Client: The target is a ketosteroid isomerase-like protein from Alphaproteobacteria: MESAEKIARDYLAAVEARDLPRAKAFLAEDMVMLFPGGKRPPSLEQLVTNSKGRYQRIGKTIEGVDLCPAGDATIAYCYGTLHGVWPDGEAFDGIRFIDRFEIRDGKIQSQWVWNDSGEHRLARGGRN

The starting nanobody, numbered sequentially along its chain, is: EVQLVESGGGLVQPGGSLRLSCAASGRTFSTSNMGWFRQAPGQEREFVALIRLKSGRTDYSDSAKGRFTISRDNAKNTVYLQMNSLKPEDTGVYFCAAYNYGVPGEDYWGQGTQVTVSS

Predicted starting complex, target first:
Amino acid sequence: MESAEKIARDYLAAVEARDLPRAKAFLAEDMVMLFPGGKRPPSLEQLVTNSKGRYQRIGKTIEGVDLCPAGDATIAYCYGTLHGVWPDGEAFDGIRFIDRFEIRDGKIQSQWVWNDSGEHRLARGGRN
Amino acid sequence: EVQLVESGGGLVQPGGSLRLSCAASGRTFSTSNMGWFRQAPGQEREFVALIRLKSGRTDYSDSAKGRFTISRDNAKNTVYLQMNSLKPEDTGVYFCAAYNYGVPGEDYWGQGTQVTVSS
Repeated sequence: MESAEKIARDYLAAVEARDLPRAKAFLAEDMVMLFPGGKRPPSLEQLVTNSKGRYQRIGKTIEGVDLCPAGDATIAYCYGTLHGVWPDGEAFDGIRFIDRFEIRDGKIQSQWVWNDSGEHRLARGGRN
Repeated sequence: EVQLVESGGGLVQPGGSLRLSCAASGRTFSTSNMGWFRQAPGQEREFVALIRLKSGRTDYSDSAKGRFTISRDNAKNTVYLQMNSLKPEDTGVYFCAAYNYGVPGEDYWGQGTQVTVSS
């Protein structure tokens, strides 16, 4: 069984590469996602579609992963910064994020995502 | 293969209550989550509540917590959304969804039921 840290890192890498079949292999059937703004995309395909409207390109620099036991699960907090290109072609970096993964039996049961992208968009003139 | 039929929508005054039902038929054993989303005109469909069918664990949006309760009747393959203390902001079309993320992932949606909260 792979470590919770490796599962979280490998999942995020698969999603960033848009390798959805590989990404889905890490997910429990009844996994749920919570994204900024209270959004809960019902599929990885919808997640990718939503991302295309927000970023020309998006990547993560993971600075660390903290692990916390939670009964028969392990919680992995992946944190770092986002970088990429806005739809208008302007590069960005330094958007802070935390992804919280609940992992049990080698599968991701839930993912909660926080980032300060809204603050960066406000600094660009409040564009929504 | 999976069919979802919502019912229970309608017009209600602020502070009132409604109970939505979503009856599932077909290959419901292939789905792992059932839930409710809503959409107001000109807005994105937003999450309201879900129940994980295997464990019974539930989750709610911030706007639904404390006012709405999702539950299930396994014998009838039906999921309910009890909505109390309704506000004009709750107005919209409420869609039942059944989905999972595993390999392979599938998602199914009902036709929607209108909820209107106005005085």

Consultant: All structures and effects of substitutions discussed here are computed predictions, not measurements.

Client: Is the L50I, R57L, Y99V variant predicted to bind more strongly than the starting design, our first reference?

Consultant: No, it is predicted to bind more weakly. In the reference, binder L50 rests against target V32, binder R57 forms a salt bridge with target E102, and binder Y99 lies against target P42. The variant cannot be placed reliably on the target. Losing an aromatic ring beside proline may hurt, but the three substitutions cannot be judged separately.

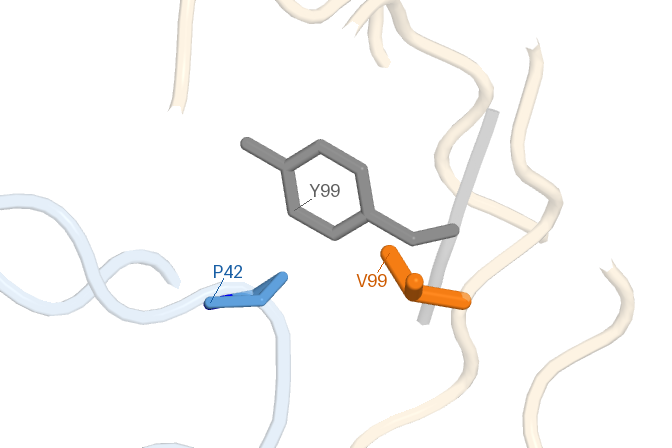
Y99V beside target P42, with the old side chain in gray, the new one in orange and target residues in blue. Here and below, any dashes link polar atoms that lie close in one sampled model; the discussion ignores those that don't recur across predictions.

Client: Sort K54M into one of three bins: stronger binder, weaker binder or no change.

Consultant: Weaker binder, by prediction. K54, in the binder's CDR2 loop, pairs with target E29. Methionine is similarly long but uncharged, and the binding arrangement becomes uncertain. The salt bridge probably helps hold this reference in place.

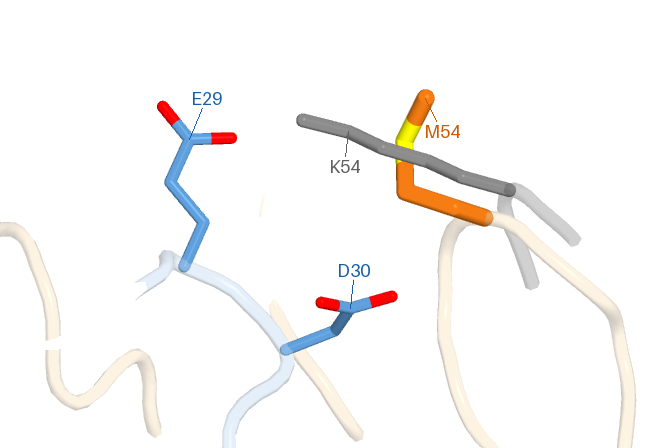
K54M with target E29 and D30.

Client: A colleague asks how the L50Y, Y99R variant compares with the reference. What is your opinion?

Consultant: It is expected to bind more poorly. It puts a bulkier side chain where the binder meets target V32 and a charged one where it meets target P42. Either could suit these nonpolar spots badly, though there is no dependable structure to show which.

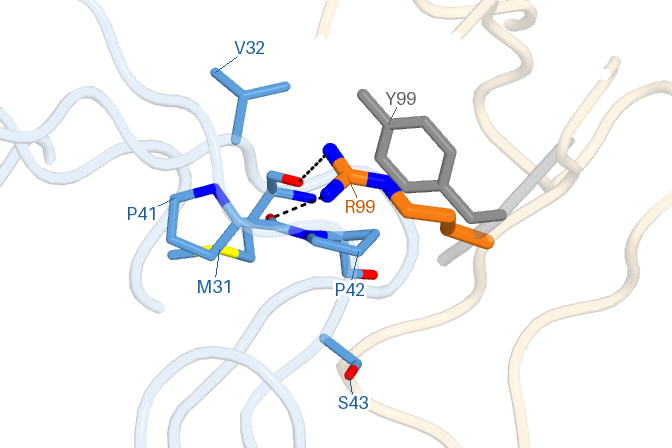
Y99R with target M31, V32, P41, P42 and S43.

Client: Identify the impact of N33L with Y99F on binding strength.

Consultant: Predicted binding strength decreases. Binder N33, in CDR1, sits against target D30 and hydrogen-bonds to the backbone of target M31. Leucine's side chain cannot make that bond, whereas phenylalanine retains a ring for target P42. That makes N33L the likelier culprit, but the substitutions come together and their new contacts are unresolved.

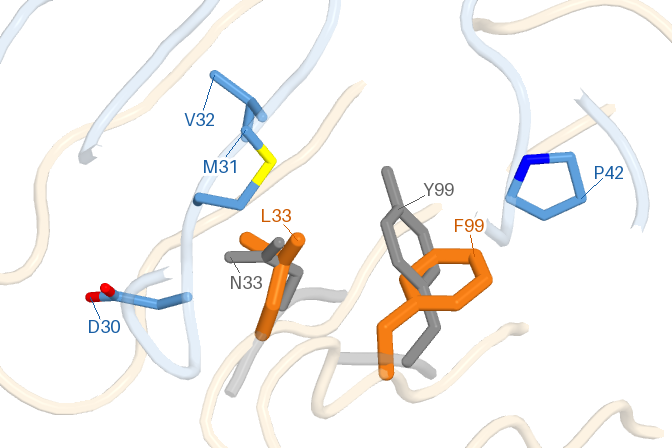
N33L and Y99F with target D30, M31, V32 and P42.

Client: After S32R and V103T, how well does the nanobody bind?

Consultant: Far better than before, the predictions say, and this variant becomes the reference. Binder S32 lies against target E29 and D30, while the new arginine only grazes D30. Binder V103 brushes target K24, and threonine makes no lasting contact. Elsewhere, binder R52 gains a hydrogen bond to the target's D30 backbone, and binder Y101 reaches target L44. Positive charge plausibly suits this acidic loop, but neither substitution can take the credit alone.

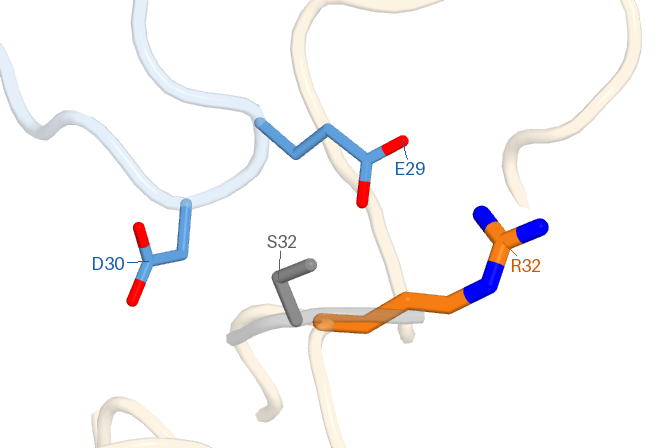
S32R with target E29 and D30.

Client: Do R57I, Y99W and G102V together tend to improve or spoil binding?

Consultant: They improve predicted binding, and all three pass into the reference. In the binder's CDR3, G102 only skims target K24, whereas valine settles against target L27 and E29. Binder W99 keeps an aromatic face on target P42. Binder I57 gives up the salt bridge to target E102, while binder R52 loses its bond to the target's Q109 backbone and binder Y101 leaves target L44. Added nonpolar packing may outweigh those losses.

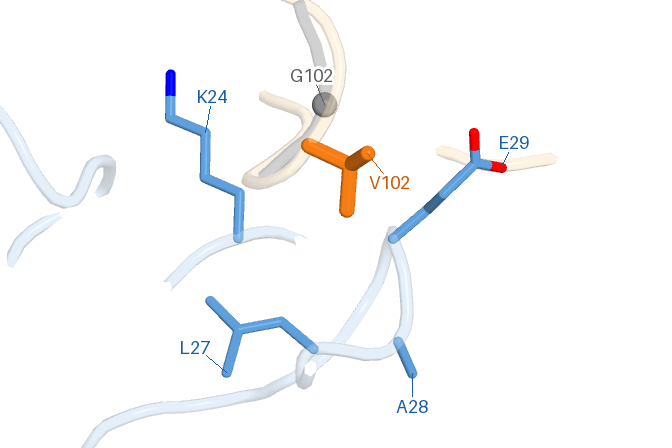
G102V with target K24, L27, A28 and E29.

Client: Is the T103E variant predicted to bind more strongly?

Consultant: No, predicted binding is comparable, so the reference keeps T103. That threonine lightly touches target E29. Glutamate brings a like charge near it, and binder W109 loses contact with target P42. The position seems peripheral enough to tolerate this.

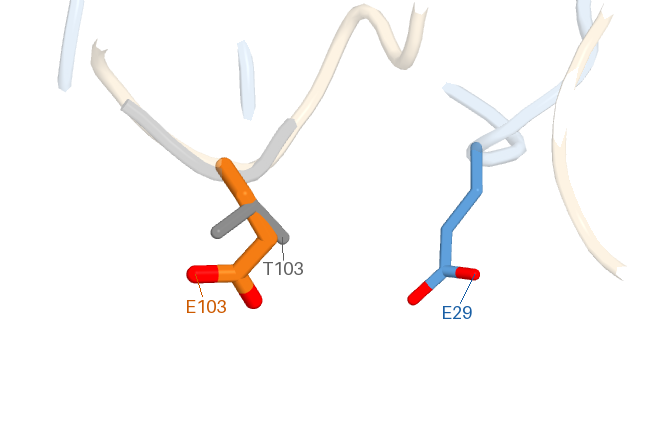
T103E with target E29.

Client: Where does the N100H, Y101D, V102E variant belong: stronger, weaker or unchanged?

Consultant: Much weaker, as modelled. In the reference, binder N100 touches target E29, and binder V102 touches target L27 and E29. Between them, Y101 nestles among target L27, M31, M33, P42 and S43, hydrogen-bonds to the P41 backbone, and pairs its own backbone with that of E29. The variant has no trustworthy placement. Acidic side chains probably suit neither that largely nonpolar pocket nor the neighboring E29.

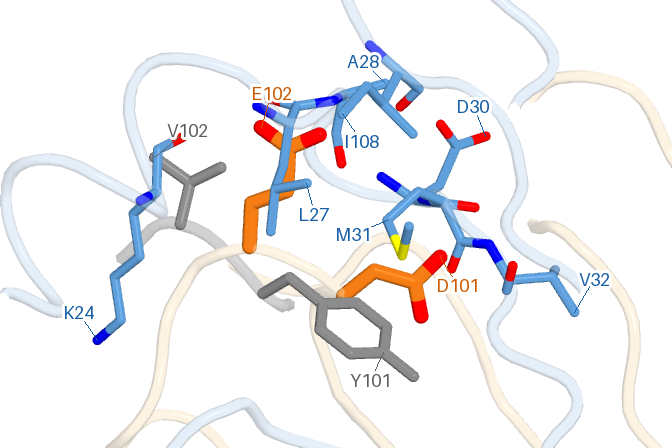
Y101D and V102E, laid onto the reference's pose, with target K24, L27, A28, D30, M31, V32 and I108.

Client: My colleague wonders whether D59G with Y101R binds better or more poorly. Your view?

Consultant: Far more poorly, according to the prediction, which finds no convincing arrangement. Glycine removes the salt bridge from binder D59 to target R40, and arginine replaces the pocket-filling tyrosine ring with a flexible, charged chain. Either could account for the drop.

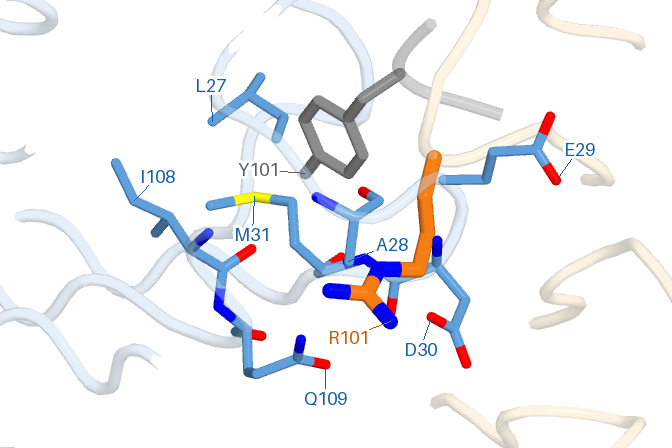
Y101R, laid onto the reference's pose, with target L27, A28, E29, D30, M31, I108 and Q109.

Client: What is the impact of T31V, D59R and N100L?

Consultant: Computed binding strength falls sharply. In the reference, binder T31 only brushes target E29 and D30, binder D59 pairs with target R40, and binder N100 lies against E29. The variant's contacts are uncertain. Charge reversal opposite R40 is a plausible cause, though leucine beside acidic E29 may contribute.

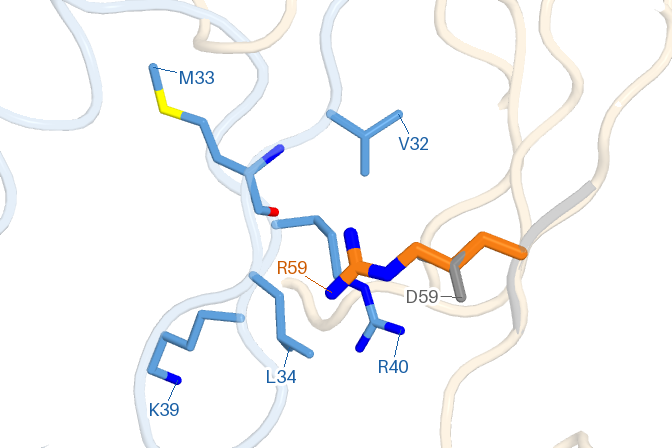
D59R, laid onto the reference's pose, with target V32, M33, L34, K39 and R40.

Client: After N100H and Y101V, how well does it bind?

Consultant: Less well than before, by prediction. Binder H100 still meets target E29, and binder V101 preserves the backbone bond to it. But valine touches only M31 in the target pocket and loses the bond to P41. Binder F37 and W109 also part from target P42. Binder R52 regains the target's Q109 backbone and binder V102 reaches target K24, apparently too little to make up for an underfilled pocket.

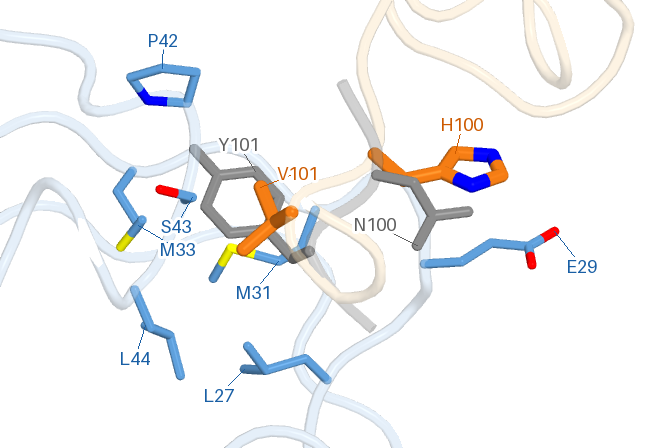
Y101V and N100H with target L27, E29, M31, M33, P42, S43 and L44.

Client: Does E106Y tend to improve or spoil binding?

Consultant: It improves modelled binding and joins the reference. Neither glutamate nor tyrosine at this CDR3 position holds a persistent contact with the target. However, binder R32 now lies against target E29 and D30 and forms a salt bridge with E29. The benefit looks indirect, perhaps through loop shape or reduced negative charge, but the contacts do not reveal the mechanism.

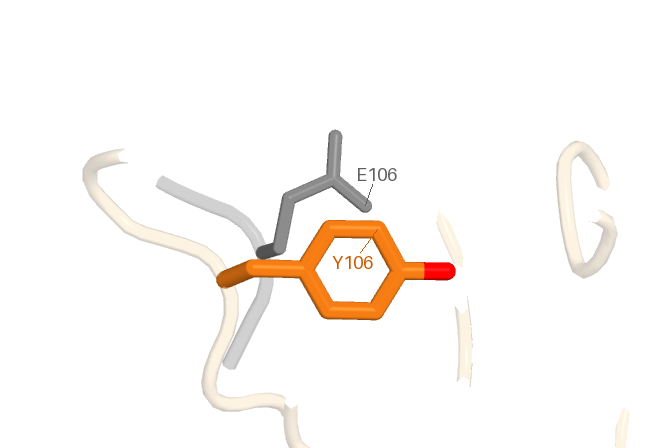
E106Y, with no target residue close enough to be drawn.

Client: Is the Y101L variant predicted to bind more strongly?

Consultant: No, it is predicted to bind far more weakly. Leucine keeps the backbone bond to target E29 and touches target L27, P42, S43 and L44, but it loses M31, M33 and the hydrogen bond to P41. Binder N33 also loses its bond to target M31, and binder W109 leaves target P42. This lone substitution suggests that hydrophobicity is not enough, and that tyrosine's reach, flat ring or hydroxyl matters.

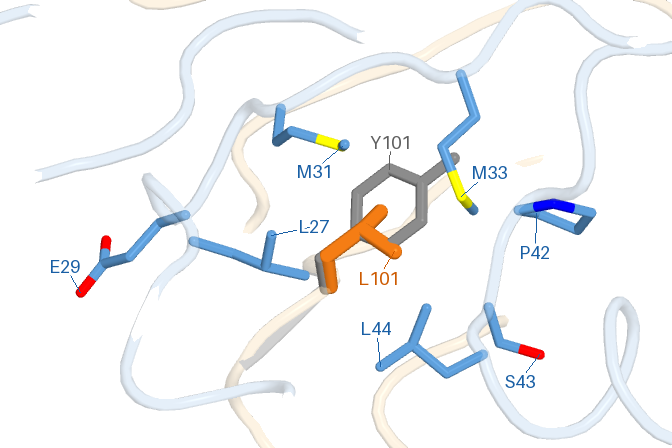
Y101L with target L27, E29, M31, M33, P42, S43 and L44.

Client: Which bin takes N33H, K54Y and Y101W: stronger, weaker or no change?

Consultant: Much weaker in predicted binding, with no reliable placement. Binder K54 has no stable target contact in this reference, so suspicion falls on the other two positions. Histidine may disrupt binder N33's bonds to the backbone of target D30 and M31. Tryptophan lacks tyrosine's hydroxyl and may be too broad for the pocket.

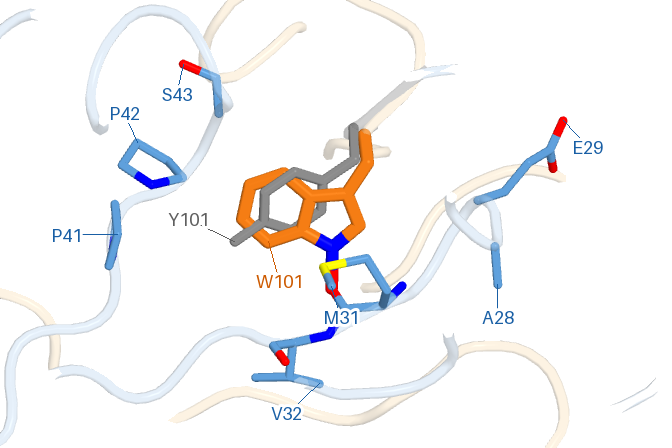
Y101W with target A28, E29, M31, V32, P41, P42 and S43.

Client: What should I tell my colleague about N33F with T103Y?

Consultant: That it is expected to bind far more poorly than the reference. Binder T103 has only a glancing contact with target E29, while phenylalanine cannot replace binder N33's hydrogen bonds to the target backbone. I suspect N33F, although the new contacts are unresolved and T103Y may share the blame.

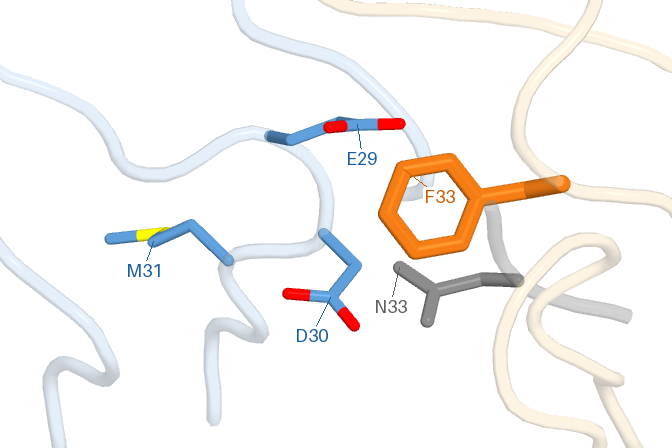
N33F with target E29, D30 and M31.

Client: Which design comes out best overall?

Consultant: The one carrying S32R, R57I, Y99W, G102V, V103T and E106Y. It has a confidently modelled interface and is predicted to bind far better than the start: EVQLVESGGGLVQPGGSLRLSCAASGRTFSTRNMGWFRQAPGQEREFVALIRLKSGITDYSDSAKGRFTISRDNAKNTVYLQMNSLKPEDTGVYFCAAWNYVTPGYDYWGQGTQVTVSS

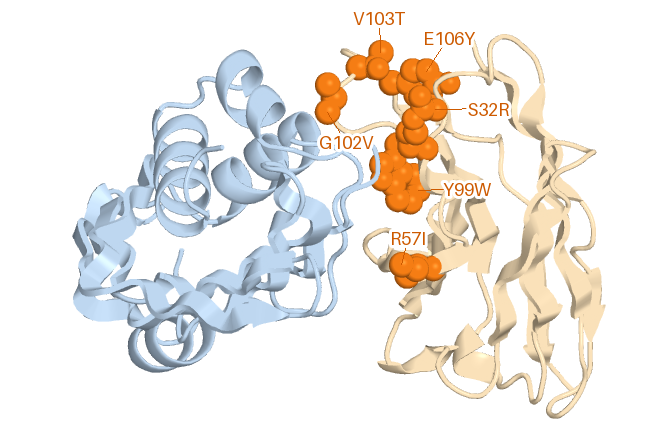
The whole final complex, with the target in pale blue, the binder in pale orange and side chains that differ from the start as orange spheres.

Client: What does this target want from a binder?

Consultant: The predictions favor tyrosine at binder position 101, filling the pocket around target L27, M31, M33 and P42 and bonding to the P41 backbone. Nonpolar packing supports it, with binder W99 and W109 on target P42, binder V102 on target L27, and binder L50 on target V32.

At the target's acidic E29 and D30, they favor positive or hydrogen-bonding partners: binder R32, R52, N33 and N100. The target's basic K39 and R40 pair with acidic binder E44 and D59, while binder F47 and the Y60 backbone also hold R40. Away from direct contact, tyrosine is preferred to glutamate at binder position 106.

The predictions disfavor replacing binder Y101, putting bulkier residues at 33, or removing the acid at 59, though the last two lessons rest only on combined substitutions.